# Variants of a minibinder against the C2 domain of tensin-2

The target was the C2 tensin-type domain of mouse tensin-2: SSPLFLHYVFVPVLPAFEPNTGFQPFLKIYQSMQLVYTSGVYRIAGPGPQQLCISLEPALLLKGDVMVTCYHKGGQGTDRTLVFRVQFHTCTIHGSRLTFPKDQLDEAWADERFPFQASVEFVFSSS

The starting design was a 78-residue minibinder: EIEELSRKFESEAEAREFLERLSREGARLPVRVRLDAKSAQRFMRAIYQLGGVRFRLKRDPETGLYVIEIEAFERRRR

The site lay mostly on the target's β-strands. Target Tyr8, Phe10 and Val123 formed a hydrophobic patch, bordered by His7, Cys53, Ser55, Glu57 and Glu121, with Gly95 to Arg97 along one edge. Helix 2 of the binder laid Gln41, Met44, Arg45 and Tyr48 across this surface. Binder strand 3 contributed Phe55, Leu57 and Arg59, with backbone hydrogen bonds to target Ser96 and Arg97, and binder Tyr66 reached in from strand 4.

Every structure and change in binding described here was predicted by computation, and none was measured. Each trial was compared with the parent, the best design up to that point. Mutations were always in the binder, and target residues are marked as such.

1. Mutating tyrosine 66 to serine weakened predicted binding. From strand 4, the tyrosine had rested against target His7 and hydrogen-bonded to target Glu57, whereas serine kept no lasting contact. Binder Arg59 picked up a hydrogen bond to target His7, but that apparently did not make up for so short a side chain at 66.

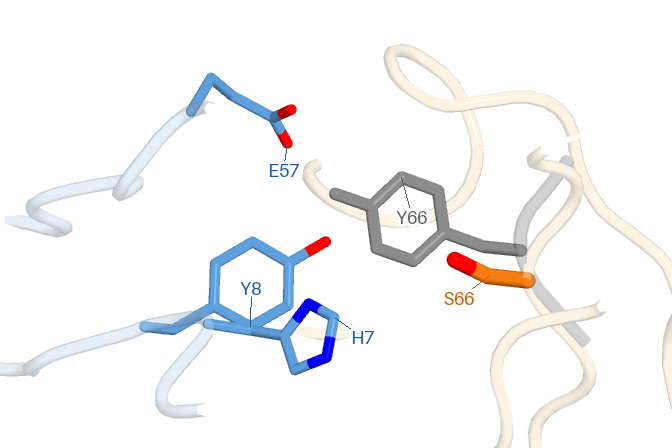
Tyrosine 66 to serine beside target His7, Tyr8 and Glu57, with the old side chain gray, the new one orange and target residues blue. The close-ups each come from a single predicted structure, whose polar contacts are dashed; the text follows the consensus of the predictions, so the two can differ.

2. Alanine 37 to lysine, together with arginine 56 to aspartate, was computed to be unfavorable. Both original residues had only grazed the target. Lys37, on helix 2, formed a salt bridge with target Glu57, and Asp56, on strand 3, hydrogen-bonded to target Ser96, while binder Tyr66 lost its bond to target Glu57. These mostly added contacts did not readily explain the result.

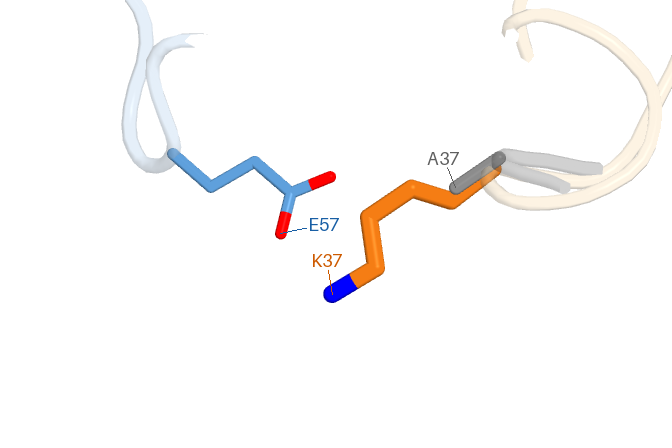
Alanine 37 to lysine, with target Glu57.

3. With tyrosine 48 to proline and phenylalanine 55 to glutamine, predicted binding was far weaker. Tyr48 had covered target Phe10, Gln51 and Glu121, and Phe55 had lain against target Ser96, Arg97 and Val123. The variant could not be placed reliably on the target. Removing both rings probably stripped away central packing, and proline may also have distorted helix 2.

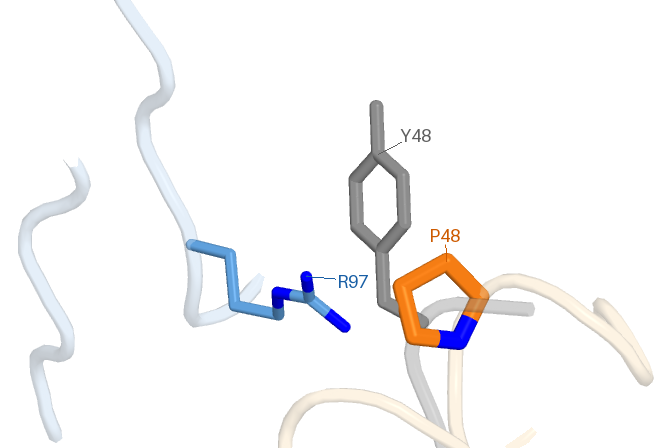
Tyrosine 48 to proline, with the old binder superimposed on the new pose and target Arg97 drawn.

4. Arginine 56 to glutamate strengthened predicted binding. Where arginine had merely brushed the target loop, glutamate settled against target Gly95 and hydrogen-bonded to both the backbone and the side chain of target Ser96. A carboxylate can accept bonds from amide and hydroxyl groups, which plausibly suited this loop. Binder Tyr48 also traded target Gln51 for Val123 and gained a hydrogen bond to target Glu121. This variant became the parent.

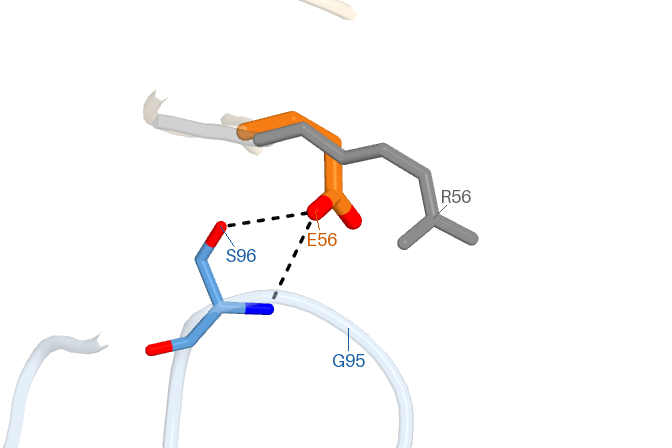
Arginine 56 to glutamate, with target Gly95 and Ser96.

5. The combination of glutamine 41 to phenylalanine, tyrosine 48 to isoleucine and tyrosine 66 to asparagine was computed to be unfavorable. Phe41 spread over target Tyr8, Phe10 and Cys53 to Ser55, but could not keep glutamine's hydrogen bond to that serine. Ile48 still met target Phe10 but made no bond to target Glu121, and Asn66 scarcely reached target His7. Wider nonpolar contact seemed a poor exchange for the polar bonds, although no single mutation could be blamed.

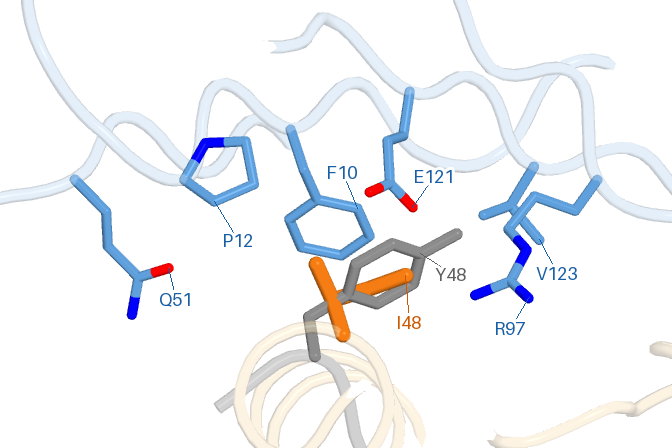
Tyrosine 48 to isoleucine, with target Phe10, Pro12, Glu121 and Val123 among the residues drawn.

6. Alanine 37 to lysine, glutamine 41 to aspartate and arginine 59 to lysine together gave stronger predicted binding. Lys37 reached target Ser55 with a hydrogen bond and lay along target Glu57, where alanine had made no stable contact. Asp41 kept the bond to target Ser55 and added bonds to target Tyr8, including one involving backbone. Lys59 stayed on target His7, although positions 59 and 66 both lost their polar links to target Glu57. The richer network on helix 2 may have outweighed those losses. All three mutations were carried forward.

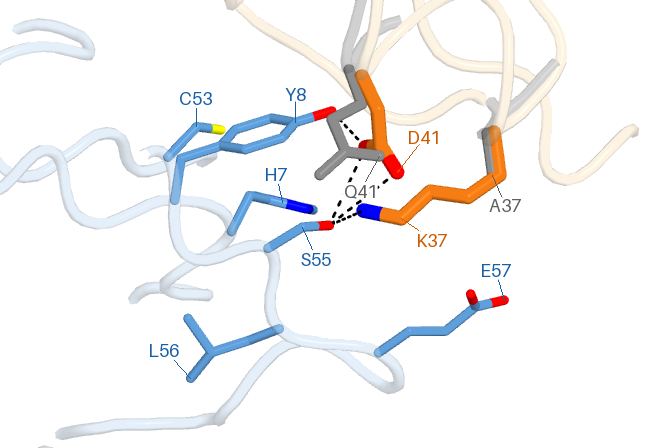
Glutamine 41 to aspartate and alanine 37 to lysine, near target Tyr8, Ser55 and Glu57.

7. Changing lysine 37 to alanine, aspartate 41 to arginine and lysine 59 to arginine made predicted binding weaker. Ala37 lost the bond to target Ser55, and Arg59 left target His7. Arg41 bonded to target Ser55 and the backbone of target Cys53, but only leaned on target Tyr8. The binder's terminal Arg78 also approached target Arg97, so charge repulsion may have added to the cost.

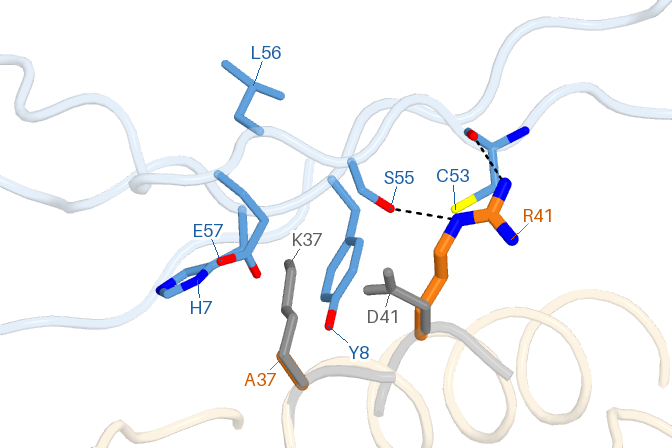
Aspartate 41 to arginine and lysine 37 to alanine, near target Tyr8, Cys53, Ser55 and Glu57.

8. Alanine 40 to tryptophan was computed to be highly unfavorable. The alanine, on helix 2, had just touched target Tyr8, and with tryptophan no dependable arrangement of the complex emerged. Most likely the helix ran too close to the target there to admit an indole ring.

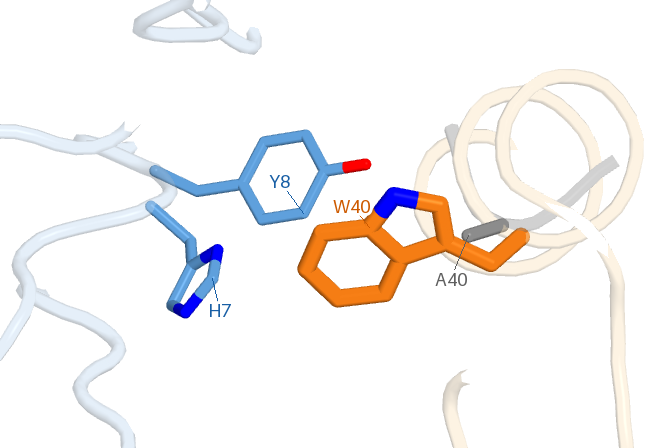
Alanine 40 to tryptophan, with target His7 and Tyr8.

9. Serine 23 to arginine, paired with tyrosine 66 to leucine, made predicted binding slightly stronger. Position 23, on helix 1, had no persistent target contact in either form. Leu66 gave up tyrosine's hydrogen bond and only skimmed target His7 and Tyr8, while binder Glu56 and Lys59 lost some packing. The contacts did not account for the small gain, but both mutations passed into the new parent.

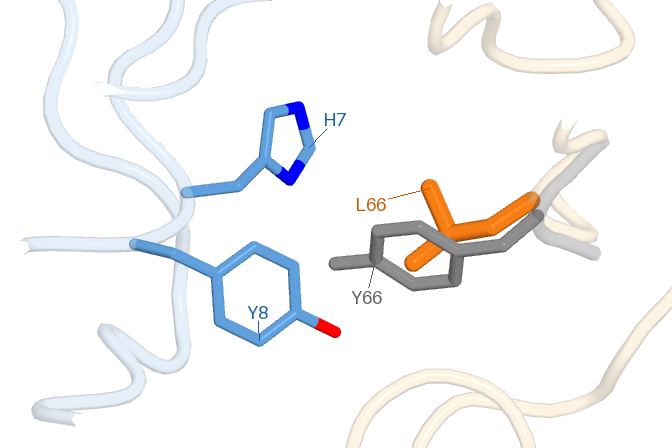
Tyrosine 66 to leucine, with target His7 and Tyr8.

10. Lysine 37 to leucine was computed to be unfavorable. Leucine still lay against target Glu57, but the hydrogen bonds to target Ser55 and the backbone of target Leu56 disappeared, as did the packing of binder Asp41 on target Tyr8. This suggested that lysine's value lay largely in its terminal amino group.

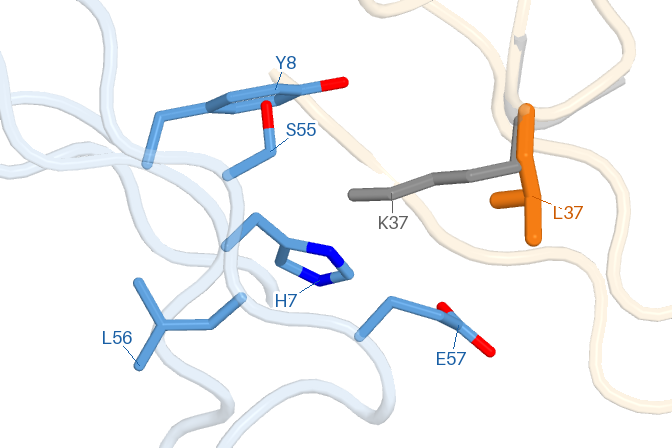
Lysine 37 to leucine, near target Ser55, Leu56 and Glu57.

11. Returning leucine 66 to tyrosine left predicted binding essentially unchanged. The ring regained its packing and hydrogen bond with target His7, binder Lys59 rejoined that histidine, and binder Lys37 formed a salt bridge with target Glu57. The extra contacts brought no evident benefit, which also cautioned against crediting leucine for trial 9. The parent kept Leu66.

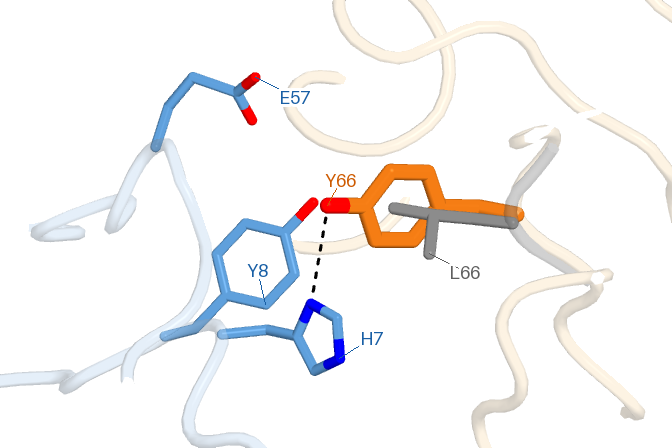
Leucine 66 to tyrosine, with target His7, Tyr8 and Glu57.

12. Valine 31 to leucine, arginine 45 to glutamine and leucine 50 to isoleucine were computed to be roughly neutral as a set. Positions 31, on strand 2, and 50, on helix 2, stayed out of the interface. Gln45 rested on target Cys53 as arginine had, so that contact probably needed no positive charge. The parent was retained.

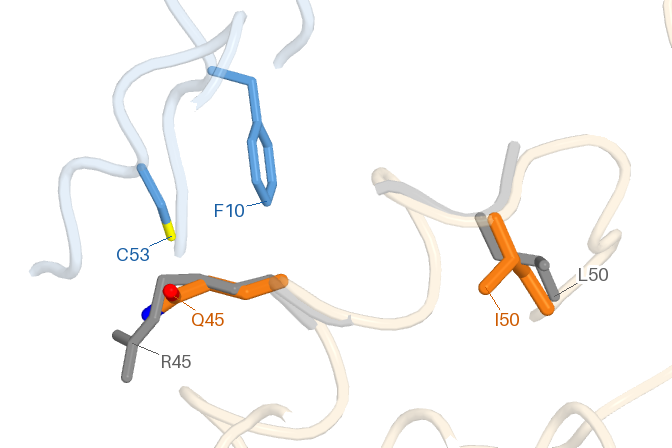
Arginine 45 to glutamine and leucine 50 to isoleucine, with target Phe10 and Cys53.

13. When lysine 37 to leucine was combined with aspartate 41 to glutamine and leucine 66 to tyrosine, predicted binding was much weaker. The parent's bonds to target Tyr8, Ser55 and Leu56 could not be followed, because the variant's placement was uncertain. Since Leu37 alone had cost less and Tyr66 alone had been neutral, losing Asp41 probably deepened the damage, at least in this combination.

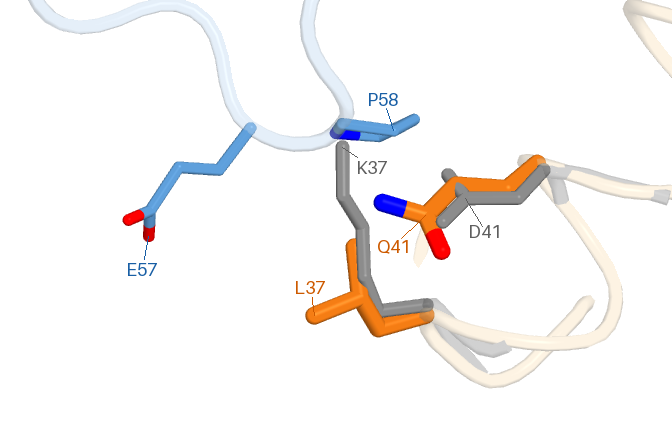
Lysine 37 to leucine and aspartate 41 to glutamine, with the old binder superimposed on the new pose and target Glu57 and Pro58 drawn.

14. Lysine 37 to serine, aspartate 41 to arginine and glutamate 56 to aspartate were together computed to be strongly unfavorable. Ser37 hardly reached the target, and Arg41 lay on target Tyr8 and Ser55 without hydrogen-bonding to either. The shorter Asp56 held the side chain of target Ser96 but not its backbone. Polar anchors thus loosened on both helix 2 and strand 3, which may explain the size of the loss.

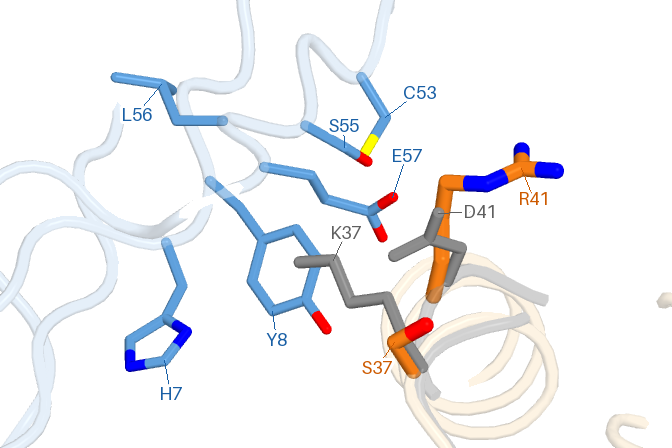
Aspartate 41 to arginine and lysine 37 to serine, near target Tyr8, Ser55 and Glu57.

15. Lysine 37 to serine with alanine 72 to proline weakened predicted binding. Serine appeared too short to keep lysine's bonds to target Ser55 and Leu56, and binder Leu57 slipped off target Tyr8. Position 72 was outside the interface, but proline could have disturbed strand 4, so either mutation may have contributed.

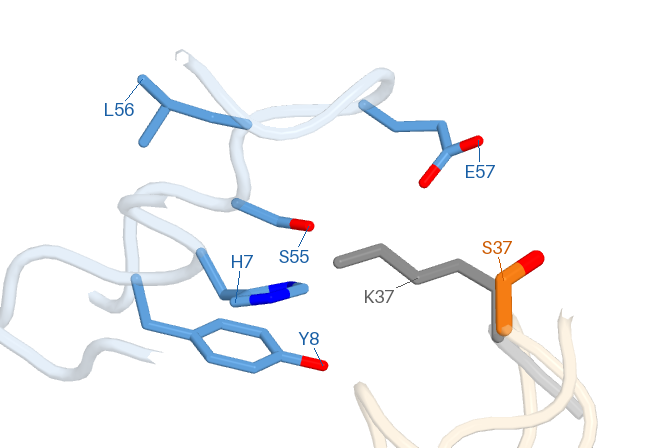
Lysine 37 to serine, near target Tyr8, Ser55, Leu56 and Glu57.

16. Aspartate 41 to glutamine and tyrosine 48 to glutamine gave far weaker predicted binding. Gln41 retained a backbone hydrogen bond with target Tyr8, but neither it nor binder Lys37 bonded to target Ser55. Gln48 still touched target Phe10 and bonded to target Glu121, yet no longer covered target Val123. The helix seemed to have lost polar and hydrophobic support at once, despite new contacts from binder Leu57 to target Phe124 and Ser125.

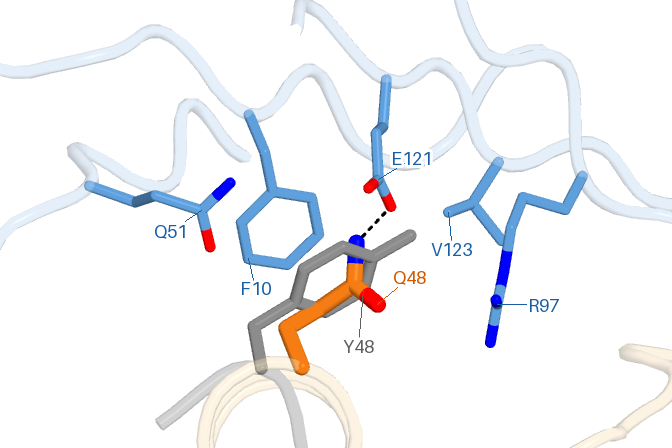
Tyrosine 48 to glutamine, near target Phe10, Glu121 and Val123.

17. Tyrosine 48 to leucine was computed to be unfavorable. Leucine preserved the packing on target Phe10 and Val123 but lost target Glu121 altogether, and binder Met44 came away from target Phe10. New contacts from binder Ala40, Arg45 and Gln49 did not compensate. Hydrophobicity alone was apparently no substitute for a long ring tipped with a hydroxyl.

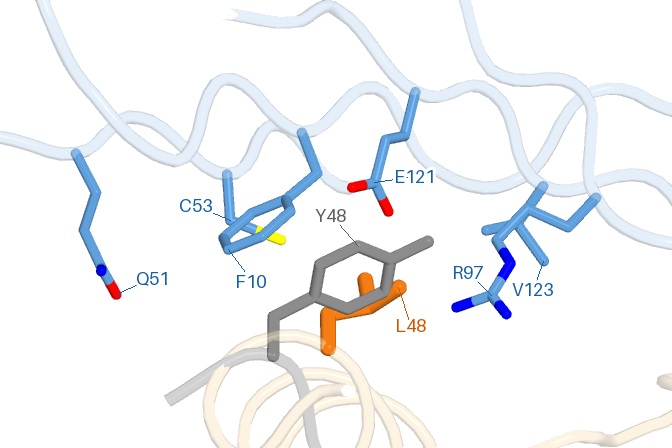
Tyrosine 48 to leucine, near target Phe10, Cys53, Glu121 and Val123.

18. With lysine 37 to serine, aspartate 41 to glutamine and leucine 66 to isoleucine, predicted binding was much weaker. Ser37 bonded to target Glu57 instead of Ser55 and Leu56, Gln41 held target Ser55 but let go of target Tyr8, and Ile66 remained as peripheral as leucine. Binder Tyr48 lost its bond to target Glu121 and its packing on target Val123, while binder Glu12 and Arg45 engaged target Gln51. Helix 2 may therefore have shifted as a whole.

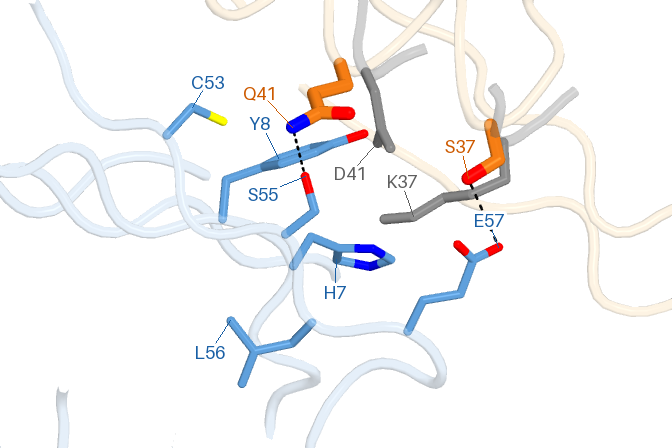
Lysine 37 to serine and aspartate 41 to glutamine, near target Tyr8, Ser55 and Glu57.

The best design overall was the variant from trial 9: EIEELSRKFESEAEAREFLERLRREGARLPVRVRLDKKSADRFMRAIYQLGGVRFELKKDPETGLLVIEIEAFERRRR

It differed from the start by Arg23, Lys37, Asp41, Glu56, Lys59 and Leu66. Its predicted binding was far stronger, and its interface was modelled with confidence.

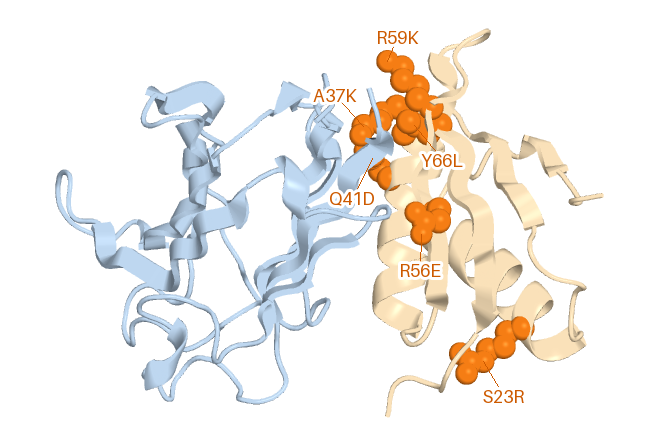
The whole final complex, with the target pale blue, the binder pale orange and side chains that differ from the start as orange spheres.

Against this target, the predictions favored a hydrophobic center held between polar anchors. Binder Met44, Tyr48, Phe55 and Leu57 together covered target Tyr8, Phe10 and Val123, although only Tyr48 was tested alone. There, tyrosine offered both packing and a hydrogen bond to target Glu121. On helix 2, the favored pairing was a long donor, Lys37, reaching target Ser55 and Leu56, with a short acceptor, Asp41, engaging target Tyr8 and Ser55. The case for Asp41 rested on combined mutations. On strand 3, Glu56 gripped target Ser96, beside the backbone bonds of binder Val53 and Leu57.

Binder position 66 accepted leucine or tyrosine about equally, though serine fared worse than tyrosine in the starting design, and position 45 appeared to tolerate glutamine. The predictions argued against great bulk at 40, leucine at 37 or 48, and combinations that removed the central rings or several polar anchors. Both variants with proline in a helix or strand also fared poorly, although each carried another mutation.